Interviewer: What surface does this minibinder cover on its target, a nucleotide pyrophosphohydrolase from Roseburia?

The target's sequence: MQGKWVNLYNILKNIEEDFLDYQNRKNLLPIREQLNNIQEFAVWFLQKNPLGMDKEAFIQTKKEIIAILQDIVSAIEENDYVLMHDAITYGVMEYLKACNPELVEAE

The starting binder's sequence: MLTEEEVREIAEKLVEINYDTLLELAQKEDEQLFLVVLHLIFEQNEEEFYKKIGYDYSKLSAEEIRLVRKEYRKLLKEFYEEYGPEGKKRRNN

The predicted pose of the binder on its target:
């Protein structure tokens, strides 16, 4: 499991670095190819509570994760690459780093 | 052009090919998570799912696809109401 989330993080990191290059086209396809992995991570995180959050913190975190996933859906439906980038960089990737602190050190 | 009945039939087939996944998520997750997770699964696999039920995604118009998506989302909510935690209680009474 840990290797799967590290791999997902690295894939998303590479996508987001290409996205920051203003010469790249508005191409959501690479992220669309990762949607199953993203939802699997979100479901796993909420089922396992790997950070050991108490009930109150977990309820708030669940709302945040659902909102991140809803933003991804909205970005797809509206073809909104800025919203997608924000949801991935500041949402999904932050939770991936929280579950695997070694990712921060490797940067 | 698909009729309303054909749209419903396609959406029902999409539910059928995903039945095991729908049941597992309905039993484990709240409704908001159930719906958004299944939306993401559908977005990545939509063309493949149409292929599995015998439809050529490229021959459907954008309007037809939109109508099927709307009906599919409606059927997912109905699925959760029937097979989620509250649905089991009502059926057993």
């Amino acid at each position: 499991m840990q290797g799967k989330w590290v791999n997902l993080y690295n894939i998303l990191k590479n996508i987001e670095e290409d996205f920051l290059d203003y010469q790249n086209r508005k191409n959501l396809l690479p992220i669309r190819e990762q949607l199953n992995n993203i939802q699997e991570f979100a479901v796993w995180f909420l089922q396992k509570n790997p950070l050991g959050m108490d009930k109150e913190a977990f309820i708030q975190t669940k709302k945040e994760i659902i909102a991140i996933l809803q933003d991804i859906v909205s970005a797809i439906e509206e073809n909104d690459y800025v919203l997608m980038h924000d949801a991935i960089t500041y949402g999904v990737m932050e939770y991936l780093k929280a579950c695997n602190p070694e990712l921060v050190e490797a940067e | 052009m698909l009729t309303e009945e054909e749209v419903r039939e396609i959406a029902e087939k999409l539910v059928e090919i995903n039945y095991d996944t729908l049941l597992e998520l309905a039993q484990k997750e709240d409704e908001q998570l159930f719906l958004v997770v299944l939306h993401l699964i559908f977005e990545q696999n939509e063309e493949e799912f149409y292929k599995k039920i015998g439809y050529d995604y490229s021959k459907l118009s954008a309007e037809e696809i939109r109508l099927v998506r709307k009906e599919y989302r409606k059927l997912l909510k109905e699925f959760y109401e029937e097979y989620g935690p509250e649905g089991k209680k009502r059926r057993n009474n």

Designer: It covers a helical face, mainly with its own second helix. Target residues L35, L46, I66, L69, V73 and I76 form a hydrophobic patch bordered by polar and charged groups. All structures and outcomes here are computed predictions, untested by experiment.

Interviewer: Binder I41 rests against target Q39. What does I41→L do?

Designer: That design underperforms in silico. Leucine only grazes target N36 and Q39, so isoleucine's branching probably fits better.

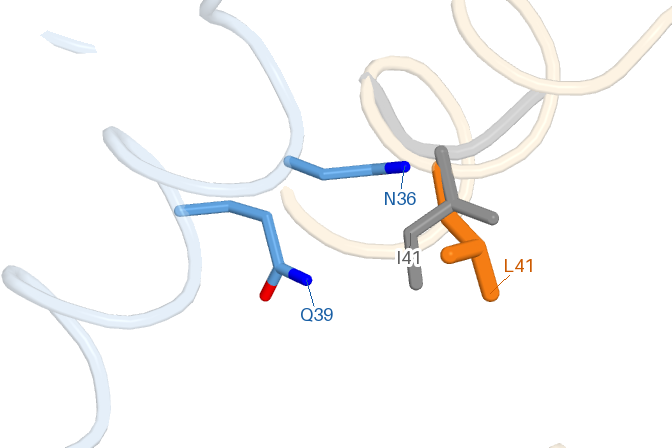
I41→L beside target N36 and Q39, with the old side chain gray, the new one orange and target residues blue. Here and below, any dashes link polar atoms that lie close in one sampled model; some don't hold up in repeat predictions, and the text doesn't count them.

Interviewer: Binder Q44 hydrogen-bonds to the target backbone at E33, L35 and N36. What about Q44→E?

Designer: It is predicted to be severely damaging, and the binder has no reliable placement. Glutamate cannot donate hydrogen bonds, and its charge may repel target E33.

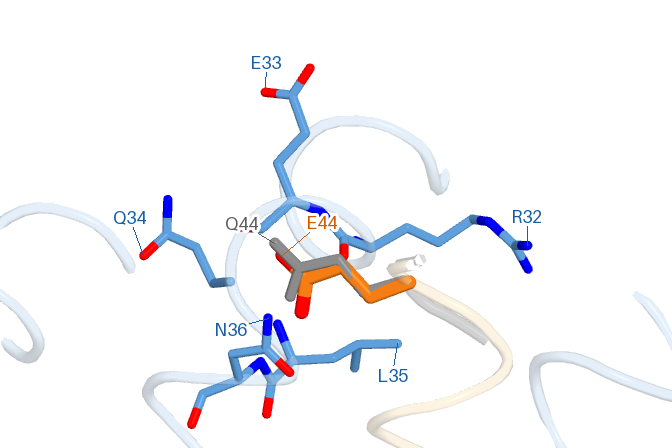
Q44→E laid onto the earlier pose, with target R32 through N36.

Interviewer: And H39→M, where histidine lies against target V73?

Designer: It outperforms the start in silico by a wide margin, becoming the best design so far. Methionine still touches V73, and its flexible, nonpolar chain likely suits valine better. Binder L40, E43 and Q44 add contacts with target I72, R32 and L35 respectively, while binder V37 loses target V43.

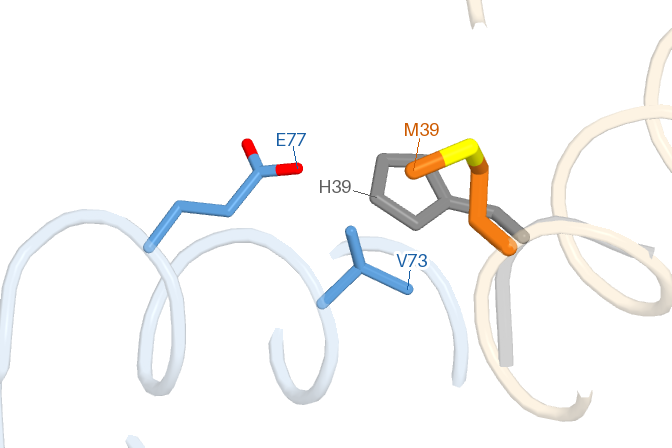
H39→M with target V73 and E77.

Interviewer: Building on that, what about L33→D? The leucine sits on target L46 and I66.

Designer: It is predicted to be strongly deleterious. The binder adopts a different pose, with aspartate salt-bridging target K26. The hydrophobic site presumably accommodates a charge poorly.

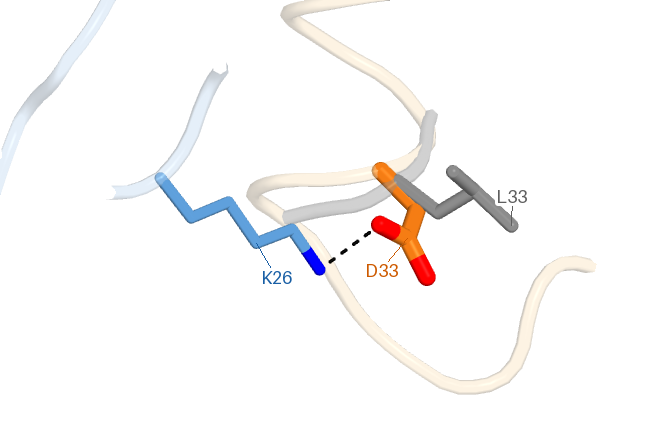
L33→D with target K26, the old binder laid onto the new pose.

Interviewer: Suppose Q44→K replaces the glutamine that bonds to the target backbone?

Designer: The design underperforms in silico. Lysine lies along the same target residues and salt-bridges E33, but the backbone hydrogen bonds disappear, as does a salt bridge between binder E46 and target R32. The new charge pair apparently cannot compensate.

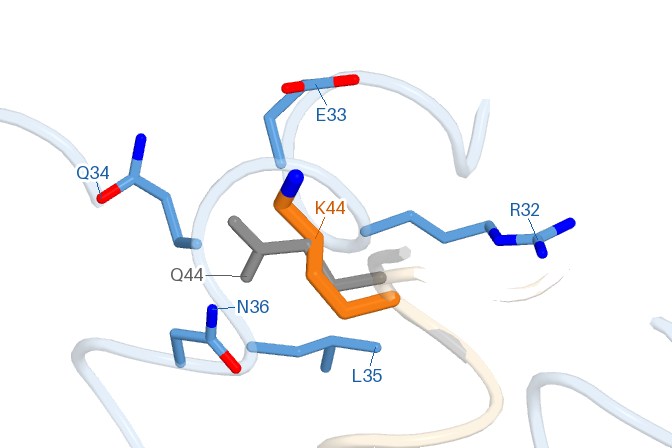
Q44→K with target R32 through N36.

Interviewer: And Q44→M, at that same glutamine?

Designer: It is predicted to be neutral, so glutamine stays. Methionine touches target L35 and N36, and binder R69 reaches target E77, though binder V37 and L40 lose some packing. Uncharged packing can apparently stand in for the hydrogen bonds.

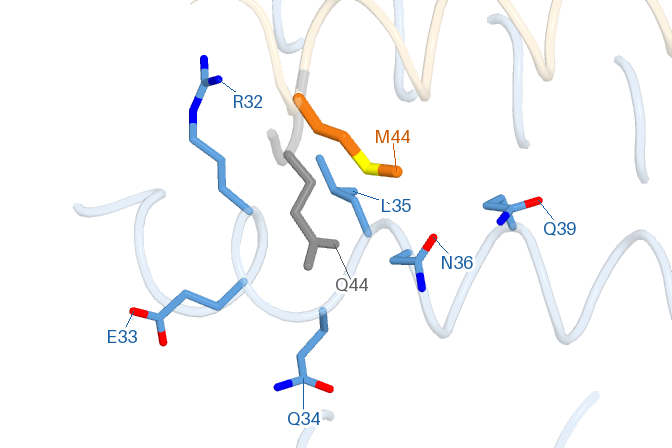
Q44→M with target R32 through N36, and Q39.

Interviewer: What if Q44→M comes with V36→L? The valine nestles against target L69 and Q70.

Designer: Together they are predicted to be very damaging, leaving no dependable pose. Since Q44→M alone is tolerated, suspicion falls on the bulkier leucine, by itself or in combination.

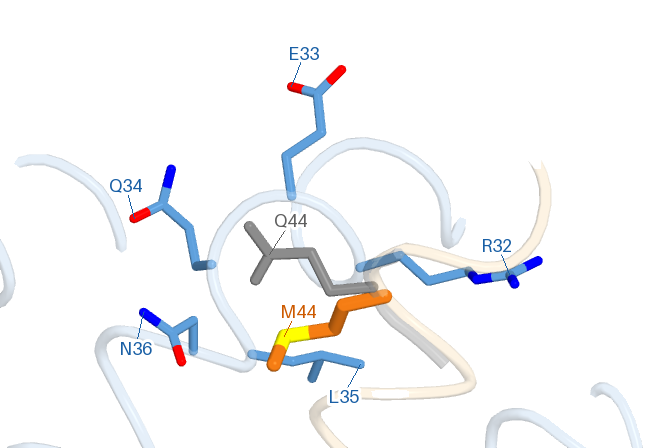
Q44→M from the paired design, laid onto the earlier pose with target R32 through N36.

Interviewer: How about Q27→E with F42→L? Neither original residue consistently touches the target.

Designer: The pair is predicted to be tolerated, with no gain, and is not kept. The replacements make no lasting contact either, which probably explains it.

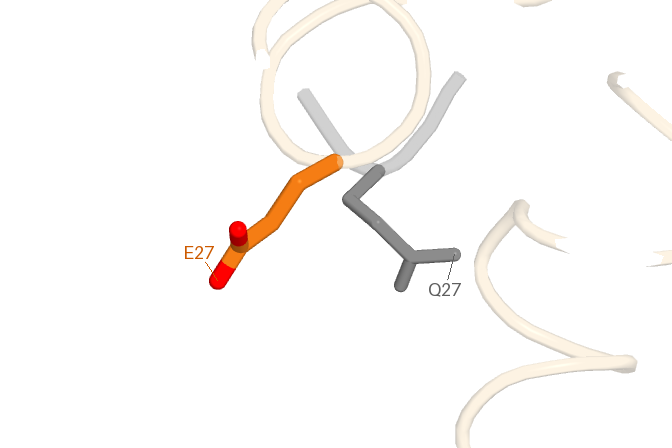
Q27→E, with no target residue near enough to draw.

Interviewer: Take V36→M with L40→P. The valine meets target L69 and Q70, and the leucine spans target L35, Q39, L69, I72 and V73.

Designer: That design badly underperforms in silico, and its placement is uncertain. Proline may disrupt the helix while removing a central anchor, and methionine may crowd its site, but their effects cannot be separated.

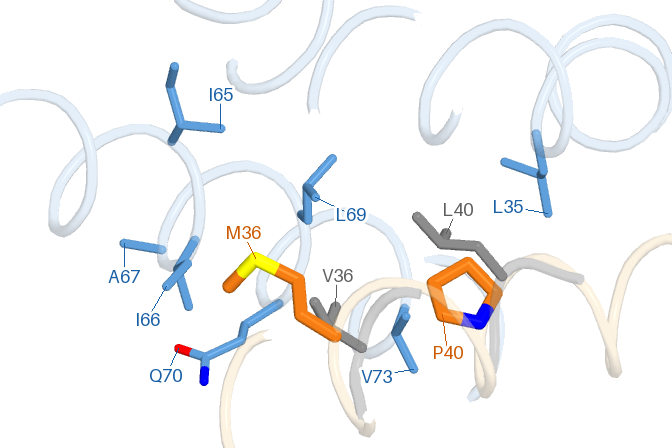
V36→M and L40→P laid onto the earlier pose, with target residues including L35, L69, Q70 and V73.

Interviewer: What does L33→S do at the contact with target L46 and I66?

Designer: It is predicted to be highly deleterious, and no convincing pose emerges. Serine is uncharged, so together with the aspartate result this suggests that leucine's hydrophobic bulk matters.

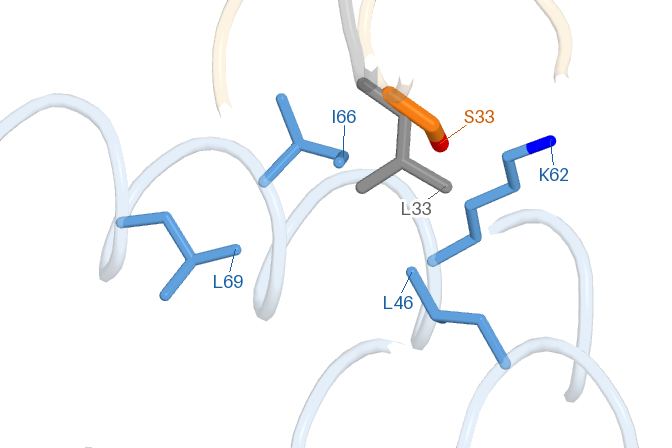
L33→S with target L46, K62, I66 and L69.

Interviewer: D30, in a binder loop, forms a salt bridge with target K62. What follows from D30→L?

Designer: The swap is predicted to be severely damaging. The binder has no settled position, plausibly because leucine cannot pair with the lysine's charge.

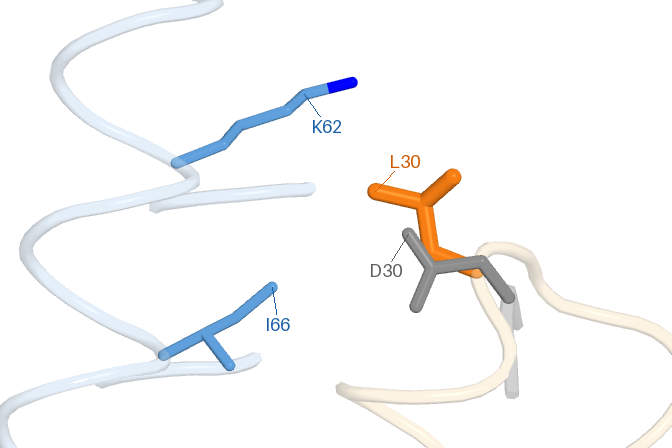
D30→L with target K62 and I66.

Interviewer: Consider L40→K with E43→L. The leucine sits on the hydrophobic patch, while the glutamate has a backbone hydrogen bond with target R32, touches target I76 and lies near target E77.

Designer: This underperforms the best design so far in silico. Lysine hydrogen-bonds to target N36 and Q39 but leaves L69, I72 and V73, and the new leucine touches target I76 and E77. Binder L33 and M39 also lose their contacts. Reduced hydrophobic packing is a likely cause, though neither swap is isolated.

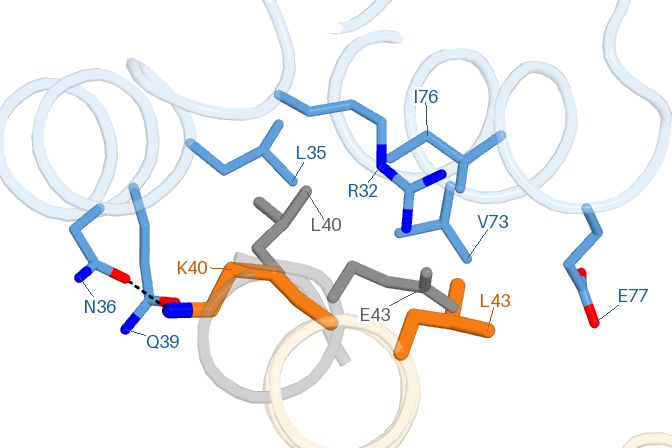
L40→K and E43→L with target residues including N36, Q39, I76 and E77.

Interviewer: What about D30→R, at the salt bridge to target K62?

Designer: It is predicted to be strongly deleterious, with no trustworthy pose. Like leucine, arginine removes the negative partner, and it may also repel the lysine.

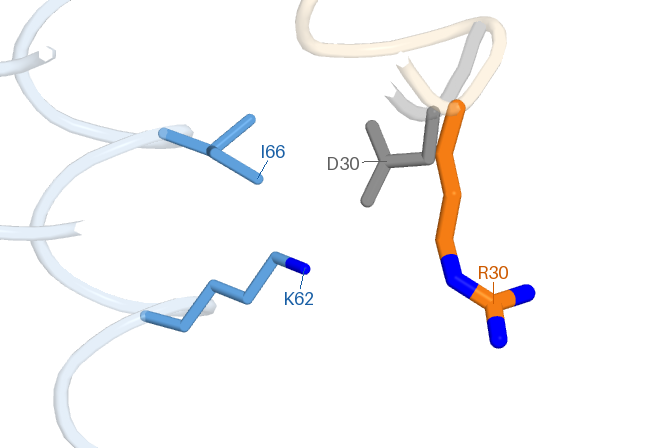
D30→R with target K62 and I66.

Interviewer: Binder E46 salt-bridges target R32. How does E46→Q fare?

Designer: It is predicted to be beneficial and is carried forward. Glutamine only brushes R32, but binder R69 now touches target E77, and binder E43 no longer sits close to that like charge. Less repulsion may outweigh the lost bridge.

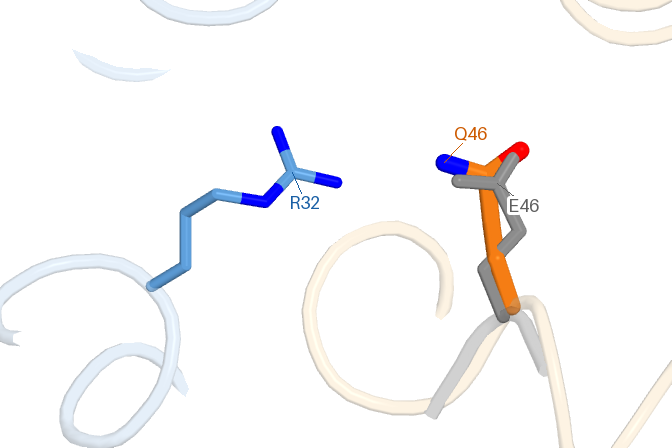
E46→Q with target R32.

Interviewer: And M39→H, restoring histidine where methionine meets target V73?

Designer: The design underperforms in silico, so methionine stays. Histidine keeps that contact, but binder L40 loses target I72 and binder R69 loses target E77. Methionine seems to help its neighbor settle in.

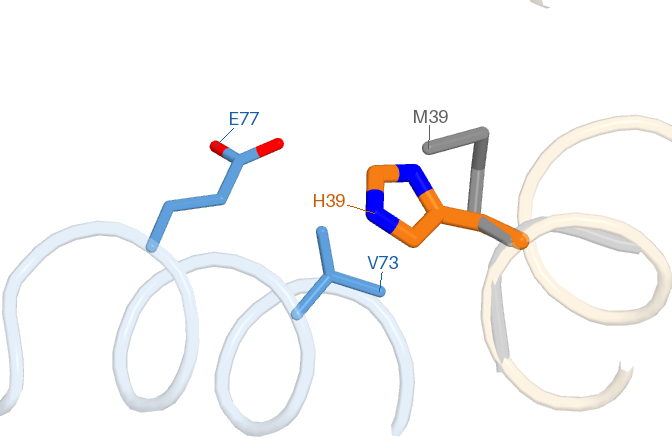
M39→H with target V73 and E77.

Interviewer: What about V36→L with R73→H? The valine touches target L69 and Q70, and the arginine, on the binder's third helix, salt-bridges target E77.

Designer: The pair is predicted to be very damaging. Leucine additionally reaches target I66 and V73, yet binder Q32, M39 and L40 each lose a contact, and histidine drops the salt bridge. Crowding, lost charge or both could be responsible.

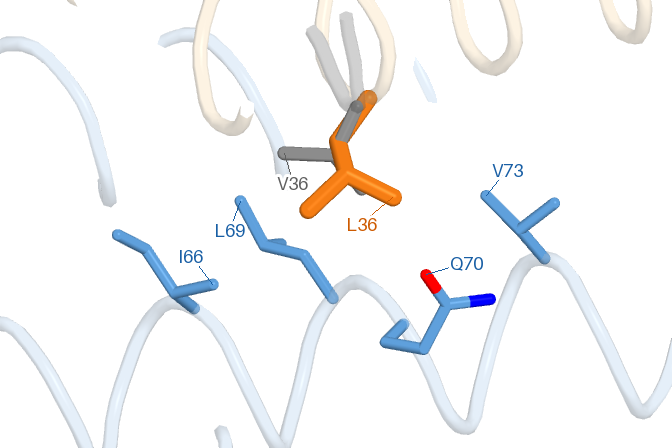
V36→L with target I66, L69, Q70 and V73.

Interviewer: How about E43→L with E47→P? Binder E43 now touches target I76 and has both a salt bridge and a backbone hydrogen bond with target R32. Binder E47 has no regular target contact.

Designer: The combination is predicted to be advantageous and is kept. Leucine gives up the salt bridge, retains the hydrogen bond and covers target V73 and I76. Proline makes no stable contact, and binder R69 gains a salt bridge to target E77. Wider hydrophobic coverage may help, but neither swap can take sole credit.

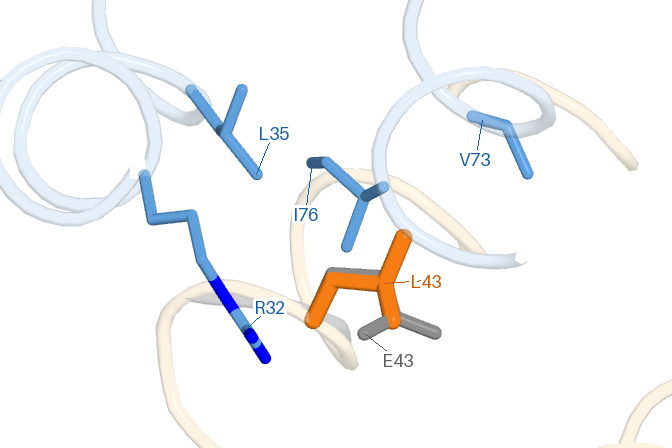
E43→L with target R32, L35, V73 and I76.

Interviewer: Which design is best overall?

Designer: The one carrying H39→M, E43→L, E46→Q and E47→P. It far outperforms the start in silico, with a confidently predicted interface.

Its sequence: MLTEEEVREIAEKLVEINYDTLLELAQKEDEQLFLVVLMLIFLQNQPEFYKKIGYDYSKLSAEEIRLVRKEYRKLLKEFYEEYGPEGKKRRNN

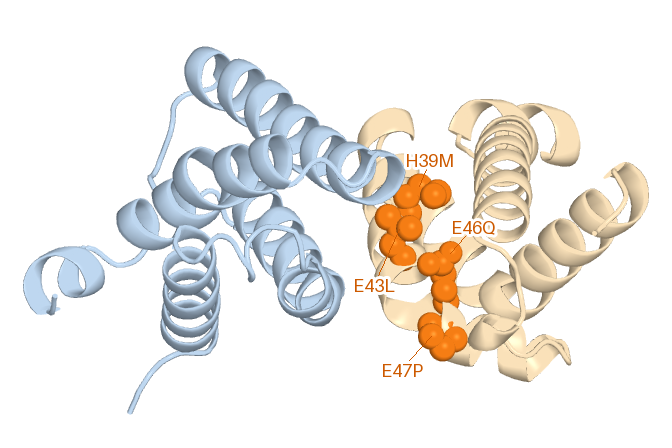
The final complex, with the target pale blue, the binder pale orange and side chains that differ from the start as orange spheres.

Interviewer: So what does this target want from a binder?

Designer: The predictions favor a hydrophobic stripe along the binder's second helix: L33 on target L46 and I66, compact V36 on target L69 and Q70, M39 on target V73, and L40 across the middle of the patch. Binder L43, accompanied by P47, extends the stripe over target I76.

Around it, they favor isoleucine over leucine at binder position 41, uncharged glutamine or methionine at 44, and glutamine over glutamate at 46. The preferred design also pairs charges at the rim, with binder D30 facing target K62 and binder R69 and R73 facing target E77.

They argue against small polar residues at binder position 33, either charge at 44, and losing the acid at 30. Larger residues at 36 and proline or lysine at 40 also look unfavorable, though that evidence comes only from paired swaps.